# Substitutions in a nanobody designed against an LPS-assembly lipoprotein

The surface covered by the binder was a patch of strand and loop residues on the LPS-assembly lipoprotein of Alsobacter. It comprised the side of a strand, a loop rich in glutamine and proline, and a second loop carrying both nonpolar and charged side chains. The binder was a nanobody (VHH). All structures and effects described here were computed, and none came from a binding measurement.

Target sequence, possibly a single domain of the protein: MSSSESFSRAARAAMLLGALALPLGGCLRPMYGEAKLGGGSVEAGLKGIVIDEVQDRLGHYLVEELRFELNGSGQQAPPRYRLSMTATENVQATIVNTTTGRATAATILATVNFTLTEIASKREVFKGTAFASASYDRSPDRFAALRAARDAEIRIAKTLAEQLRTRIGAKLATGT

Starting nanobody sequence: EVQLVESGGGLVQAGGSLRLSCVASGISINDDVMAWYRQPPGNERDWVATILGRRTFLADSVKGRFTVSRDNAKNTLYLQMNSLEPEDTATYYCWDGDRNIWGQGTLVTVSS

Predicted complex (target, then binder):
């Protein structure tokens, strides 16, 4: 009856290496990743945000982009926060040289005021203002100019949605 | 006095239907956020459905089978449960989110 000491040492070494690898794997991105946020609780909070309708066109684009940003997986979470927003936009047109009809450029400046409220307590969790802008060429073709303006508004909405998700996520991570 | 009272629970065969009622007294629930939660035996309380104004939200596990609604004239919240499964067995609670008030619960048992 002989037991192999090399098998026993190999088994113990494998267990120790496996144990060491597990902790190291969990720390791959401690400074960027989950360390501050607690991971799941912030994502659950973001998924629990219900967004009030906003009447204007930019508001509609923003609400749609925010639904994607806050709950891209689509799994329905219990409503916990209510987000209300008002959006305004200013358009600045650039007048081009009058000689050859060079395309005019325009810039849309958007301002969104938002308030995040906890549904159960009605407590204001977070309130702020976000800004974004986008430029587009104003074609002499009316339909092309309109499409370019709509595309600029959609770019603005995507930028604002990302800003809002980031700022709201940071607020939820620091406690509400 | 303010209270929420659930009713309509009972024993039902799998595939069956029940409608739960939550009658509010001492308050109006017309503008309140209302929800249904359930606690399976030996488990934590799980969210089922929420109504916020005219918007309804359902947990993925019950989407397509359950419907939440409110009758403002009767000051009553409803949960229509169709295609019931044994895993729907739980005590169902009504919750007023604006006031943070819970009902006492109504037991639903779904037999296989």
């Amino acid at each position: 009856m002989s037991s192999s000491e090399s098998f026993s040492r190999a088994a113990r070494a494998a267990m120790l290496l496996g144990a060491l690898a597990l902790p190291l794997g969990g720390c791959l991105r401690p400074m960027y990743g989950e360390a501050k946020l607690g991971g799941g609780s912030v994502e659950a909070g973001l998924k629990g945000i219900v967004i009030d309708e906003v009447q204007d066109r930019l508001g509609h684009y923003l609400v749609e982009e925010l639904r994607f940003e806050l709950n891209g997986s689509g799994q329905q979470a219990p409503p916990r926060y209510r987000l209300s927003m008002t959006a305004t936009e200013n358009v600045q047109a650039t007048i081009v040289n009058t000689t050859t009809g060079r395309a005019t450029a325009a810039t849309i400046l958007a301002t969104v005021n938002f308030t995040l409220t906890e549904i159960a307590s009605k407590r204001e969790v977070f309130k702020g203002t976000a800004f974004a802008s986008a430029s587009y060429d104003r074609s002499p073709d009316r339909f092309a100019a309109l499409r370019a303006a709509r595309d600029a508004e959609i770019r603005i909405a995507k930028t604002l949605a990302e800003q809002l998700r980031t700022r709201i996520g940071a607020k939820l991570a620091t406690g509400t | 006095e303010v209270q929420l009272v659930e009713s309509g629970g009972g024993l039902v065969q799998a595939g069956g239907s029940l409608r739960l009622s939550c009658v509010a007294s001492g308050i109006s629930i017309n503008d309140d956020v209302m929800a249904w939660y359930r606690q399976p035996p030996g488990n934590e309380r799980d969210w089922v459905a929420t109504i916020l104004g005219r918007r309804t939200f359902l947990a993925d596990s019950v989407k397509g089978r359950f419907t939440v609604s409110r009758d403002n004239a009767k000051n009553t919240l409803y949960l229509q449960m169709n295609s019931l499964e044994p895993e729907d067995t739980a005590t169902y609670y009504c919750w007023d989110g604006d006031r943070n008030i819970w009902g006492q619960g109504t037991l639903v048992t779904v037999s296989s």

Residues were numbered sequentially along each chain, without an antibody numbering scheme. In the starting model, the binder's framework residues W47 and D60 lay along the target loop from Q75 to P79. CDR2 reached target V50, I51, Q76 and P79, while CDR1 and CDR3 met the target loop from I119 to K122. Each variant was built on, and compared with, the best design up to that point, called the working design.

## 1. R55M

R55M greatly decreased predicted affinity. Binder R55, in CDR2, had formed a hydrogen bond to the backbone of target I51, despite lying near the like charge of target R67. Methionine removed that potential repulsion but could not donate a hydrogen bond, and the variant could not be placed reliably on the target. The polar end of arginine apparently contributed more than its charge cost. R55 was retained.

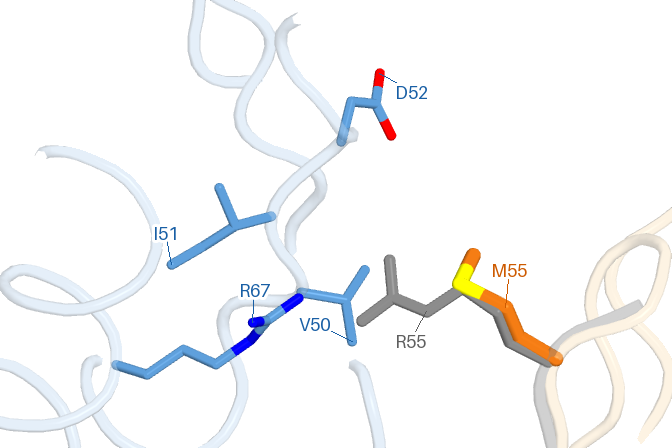
R55M overlaid on the earlier design's pose near target V50, I51, D52 and R67, with the old side chain in gray, the new one in orange and target residues in blue. Here and below, any dashes link polar atoms that lie close in one sampled model; the text follows the consensus of the predictions, so the two can differ.

## 2. T50S

With T50S, predicted affinity was essentially unchanged. Serine at this CDR2 position rested against target P79 as threonine had, so the methyl group seemed dispensable.

The pose nevertheless shifted. The backbone of binder D31 gained a hydrogen bond to target R82, binder V33 reached target P79, and binder R55 lay against target R67 instead of bonding to I51. Contacts of binder F57 with target P79 and of binder D98 with target K122 were lost. These changes may have offset one another, and the substitution was not adopted.

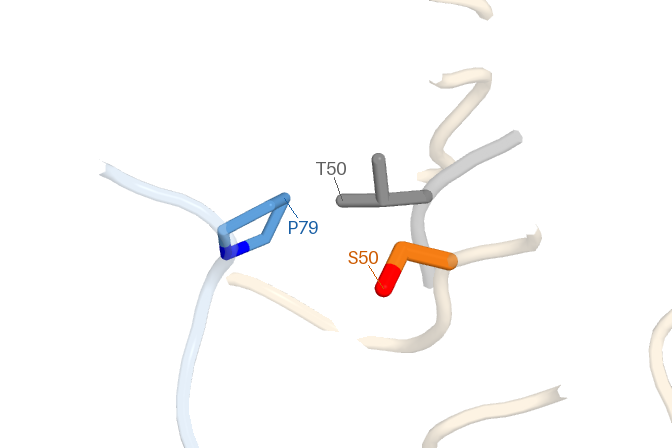
T50S beside target P79.

## 3. D98N

D98N made the nanobody far less likely to bind, by the model. Binder D98, in CDR3, had lain against target K122 and formed a salt bridge with it. Asparagine kept nearly the same shape without the charge, and no dependable binding pose emerged. The substitution probably removed an electrostatic attraction while offering nothing in its place. The starting sequence remained the working design.

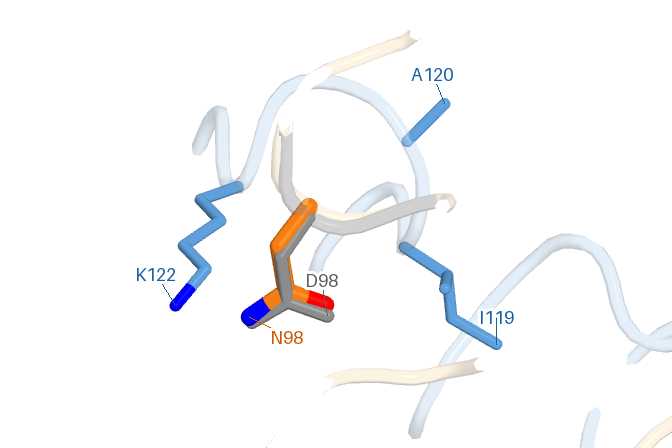
D98N superimposed on the earlier design's pose, with target I119, A120 and K122.

## 4. R55L

R55L was strongly disfavored by the calculation. Leucine, like methionine, had no side-chain donor for the backbone of target I51, and the arrangement of the complex again became uncertain. The two results suggested that a nonpolar side chain was a poor match here. The hydrogen bond was probably only part of the reason, since the T50S variant had lost it without penalty. Arginine stayed.

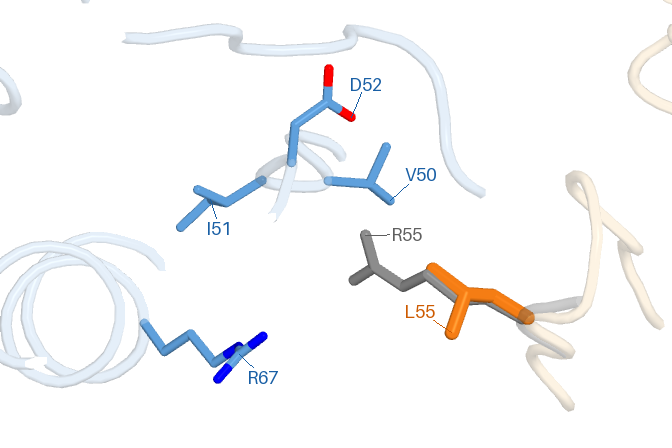
R55L placed on the earlier design's pose, alongside target V50, I51, D52 and R67.

## 5. L52F

For L52F, predicted affinity was much lower. Binder L52, in CDR2, had made a hydrophobic contact with target V50. Phenylalanine was also hydrophobic, though flatter and more rigid, yet the model found no convincing placement for the variant. The contacts did not explain this loss, and the substitution was discarded.

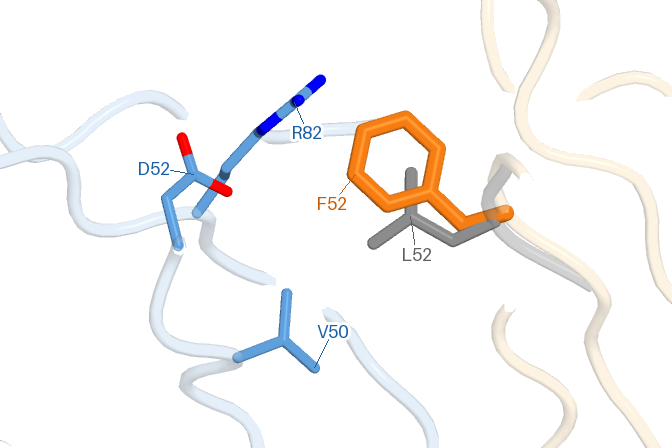
L52F overlaid on the earlier design's pose, near target V50, D52 and R82.

## 6. L52I/R55M

The pair L52I/R55M was expected to reduce affinity sharply. Isoleucine moved the branch point of the side chain that had contacted target V50, and methionine removed the donor to target I51. No well-defined complex resulted. Because R55M alone had already caused a large predicted loss, the effect of L52I could not be judged. Neither substitution was kept.

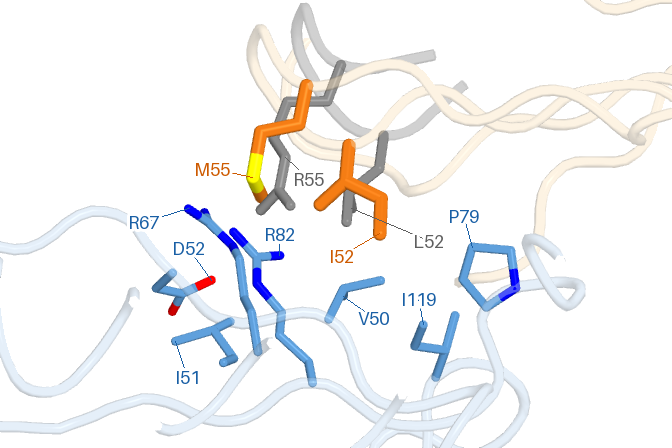
L52I/R55M with target V50, I51, D52, R67, P79, R82 and I119.

## 7. F57L/D98A

Predicted affinity decreased steeply with F57L/D98A. The ring of binder F57, in CDR2, had spanned target V50, Q76 and P79, and leucine offered less surface with which to do so. Alanine at binder position 98 could not pair with target K122. Two parts of the interface were thus altered at once, and the loss of a reliable pose could not be assigned to either. The working design was unchanged.

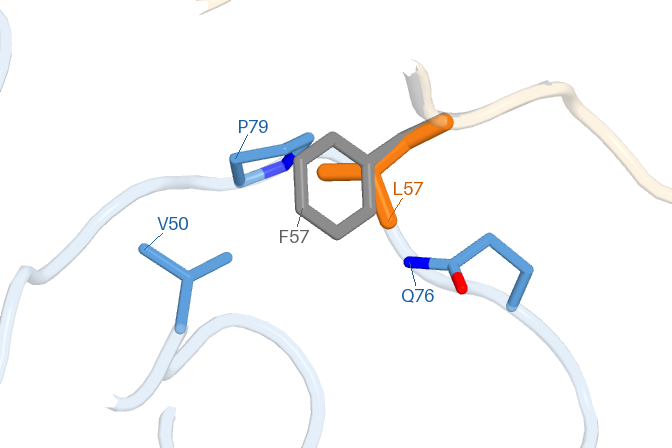
F57L superimposed on the earlier design's pose, with target V50, Q76 and P79.

## 8. D98Y

D98Y increased predicted affinity. The salt bridge to target K122 disappeared, and the tyrosine only grazed target A120 and S121. Elsewhere, binder L52 gained a hydrophobic contact with target I119.

A negative charge at binder position 98 was therefore not required. Unlike asparagine, tyrosine supplied a broad ring that may have compensated by covering the edge of the target loop, although such light contacts explained the gain only in part. D98Y was carried into the working design.

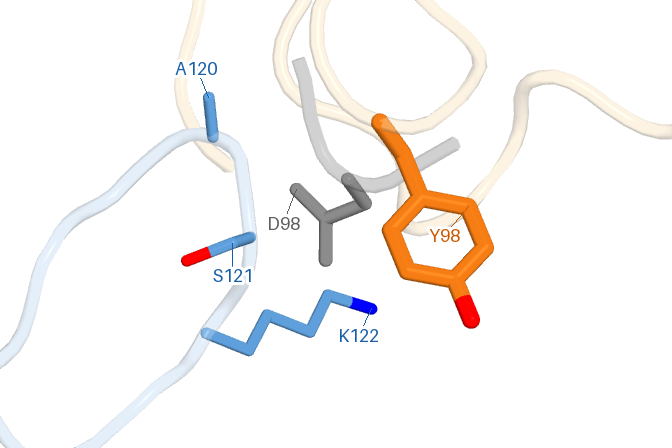
D98Y beside target A120, S121 and K122.

## 9. T50S/L52W

T50S/L52W was favored by the calculation. Binder S50 preserved the contact with target P79. Where binder L52 had rested on target I119 in the working design, tryptophan reached V50, R82 and I119 together. A contact between binder D60 and target Q75 was lost.

The large indole ring plausibly suited a site formed by two aliphatic side chains and an arginine, whose flat end can lie against aromatic rings. T50S had been neutral alone, which pointed toward tryptophan as the contributor. However, L52W was not tested separately, and the smaller serine may have helped to accommodate it. Both substitutions were adopted.

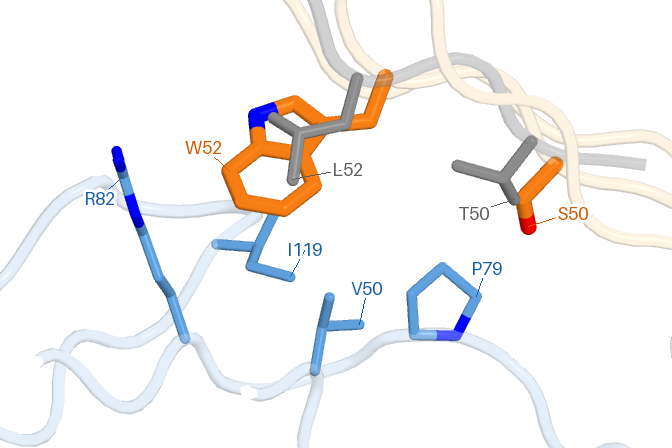
T50S/L52W among target V50, P79, R82 and I119.

## 10. Y98N

Y98N lowered predicted affinity by a wide margin. In the working design, binder Y98 now lay against target S121. With asparagine, the model could not settle on a binding mode. This agreed with D98N, and suggested that a small neutral amide provided neither the charge of aspartate nor the surface of tyrosine. Y98 was retained.

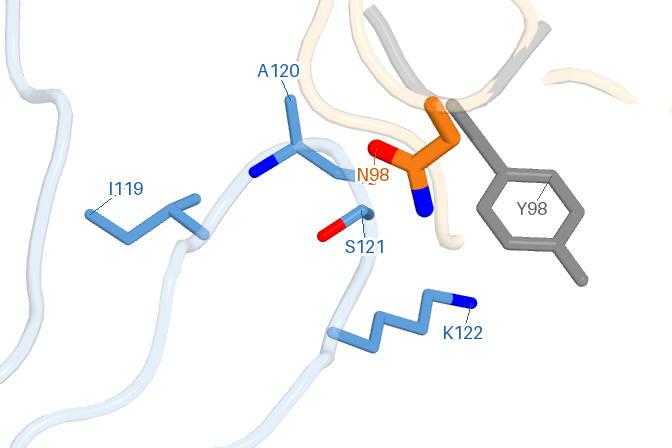
Y98N placed on the earlier design's pose, with target I119, A120, S121 and K122.

## 11. Y98R

With Y98R, the nanobody was much less likely to bind, by the model. Arginine replaced the ring that had contacted target S121 with a flexible, positively charged chain, and the pose became unreliable. Repulsion from the neighboring target K122 was a plausible cause, and size alone appeared insufficient at this position. The variant was set aside.

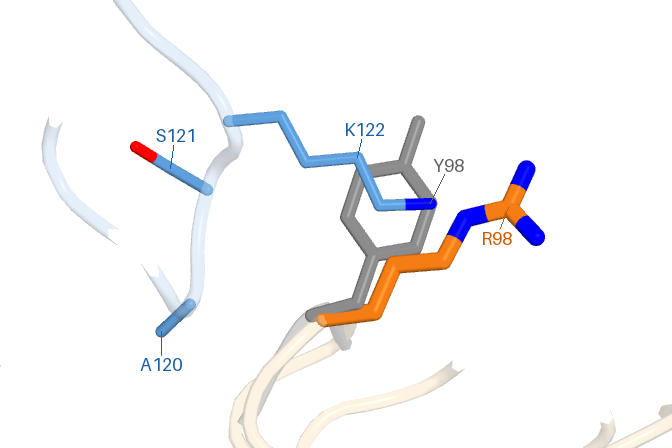
Y98R overlaid on the earlier design's pose, next to target A120, S121 and K122.

## 12. W95L/G97L

The CDR3 substitutions W95L/G97L were expected to reduce affinity substantially. Binder W95 and G97 had each made only marginal contact with target A120. Afterward, L95 had no consistent contact with the target, and L97 still merely brushed A120.

These small differences did not account for so large an effect. Removing a bulky ring or restricting a flexible glycine could have altered the shape of CDR3, but the two possibilities were not separated. Both original residues were kept.

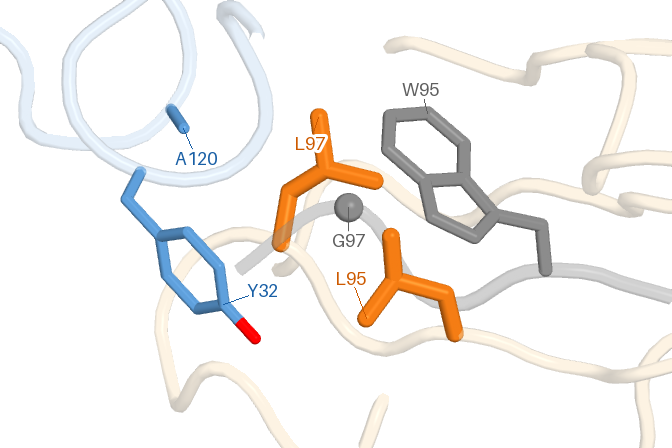
W95L/G97L with target Y32 and A120.

## 13. D32N/F57R

For D32N/F57R, predicted affinity was far lower. Binder D32, in CDR1, had been just within reach of target K122, and asparagine removed its complementary charge. Binder F57 had covered target V50 and P79, a nonpolar surface probably ill suited to arginine. The variant had no trustworthy pose, and either substitution could have been responsible. It was not carried forward.

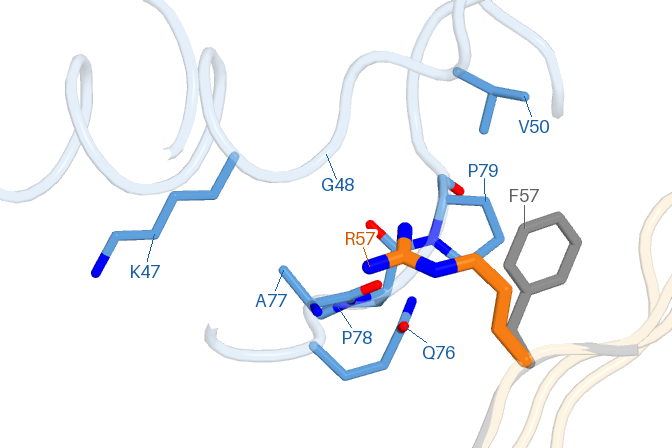
F57R superimposed on the earlier design's pose, near target K47, G48, V50, Q76, A77, P78 and P79.

## 14. I29L

I29L was expected to enhance affinity. Neither isoleucine nor leucine at this CDR1 position made a lasting contact with the target. The pose shifted, however, so that binder D32 formed a salt bridge with target K122 and binder W95 settled against target A120.

The benefit was presumably indirect, with the different branching of leucine adjusting how CDR1 sat. Target K122 thereby had an acidic partner again, this time from CDR1. I29L joined the working design.

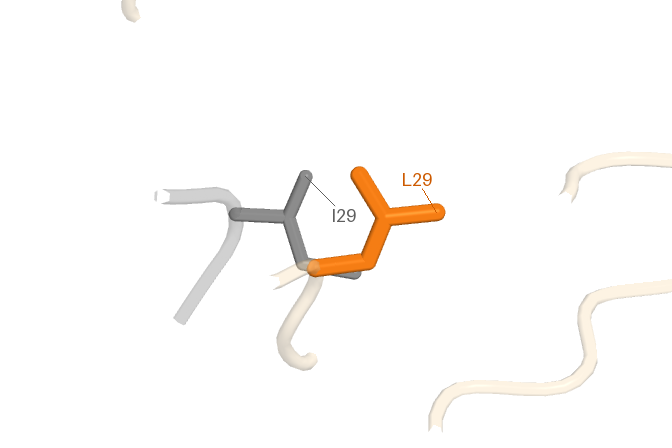
I29L, with no target residue close enough to be drawn.

## 15. Y98T

The calculation heavily disfavored Y98T. Binder Y98 had by then come to lie against both target S121 and K122. Threonine retained a hydroxyl group but was probably too short to cover them, and the model no longer gave a credible complex. The result suggested that the ring and reach of tyrosine mattered more than the presence of a hydroxyl. Tyrosine remained in place.

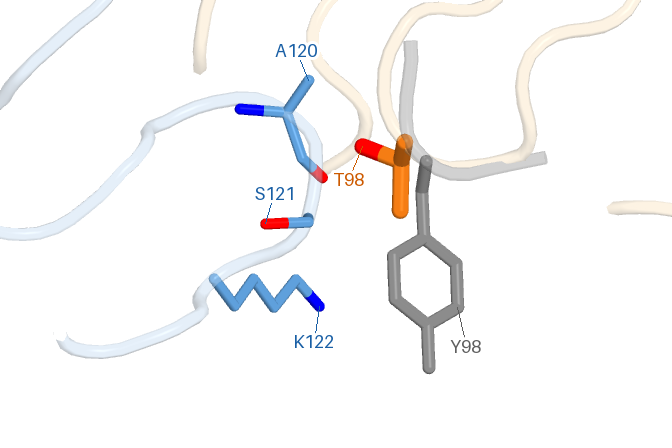
Y98T placed on the earlier design's pose, beside target A120, S121 and K122.

## 16. F57Y

F57Y caused a large decrease in predicted affinity. Binder F57 had been seated against target V50 and P79, and tyrosine differed from it by only a hydroxyl group. Even so, the position of the variant on the target was left unresolved. The hydroxyl may have been crowded, or buried without a hydrogen-bonding partner. Phenylalanine was kept.

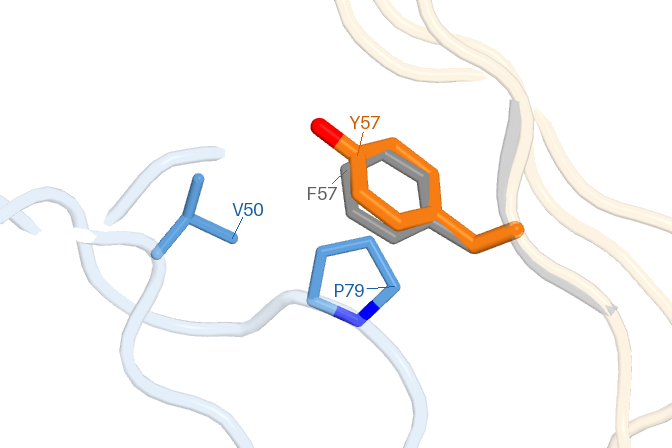
F57Y overlaid on the earlier design's pose, with target V50 and P79.

## The resulting design

The best design overall carried I29L/T50S/L52W/D98Y. Its predicted affinity was much higher than that of the starting nanobody, and its interface was modelled with confidence.

Final nanobody sequence: EVQLVESGGGLVQAGGSLRLSCVASGISLNDDVMAWYRQPPGNERDWVASIWGRRTFLADSVKGRFTVSRDNAKNTLYLQMNSLEPEDTATYYCWDGYRNIWGQGTLVTVSS

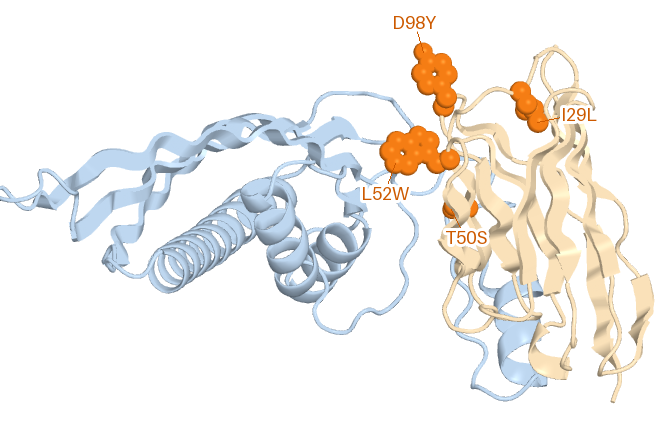
The whole final complex, with the target in pale blue, the binder in pale orange and the side chains that differ from the start as orange spheres.

## What the predictions favored on this surface

The predictions favored aromatic coverage of the target's nonpolar residues. Binder W52, introduced together with S50, spanned target V50, R82 and I119, while F57 covered target V50 and P79 and S50 also touched P79. Framework W47 lay along target Q76 to P79, and binder D60 formed a hydrogen bond to the backbone of target Q76, although neither position was varied.

At the target loop from I119 to K122, the favored arrangement combined nonpolar contacts with an acidic partner for the lysine. Binder V33 and W95 covered target A120, with V33 also reaching I119. Binder Y98 lay against target S121 and K122, and binder D32 supplied the salt bridge, apparently helped by leucine at binder position 29, outside the interface.

The calculations argued against asparagine, threonine or arginine at binder position 98. They also disfavored methionine or leucine in place of binder R55, although that arginine was not among the final contacts. Aromatic residues were not interchangeable, since phenylalanine at binder position 52 and tyrosine at 57 each brought a large predicted loss. Replacements of binder D32, W95 and G97 were disfavored only in pairs of substitutions, so the individual requirements of those positions remained less certain.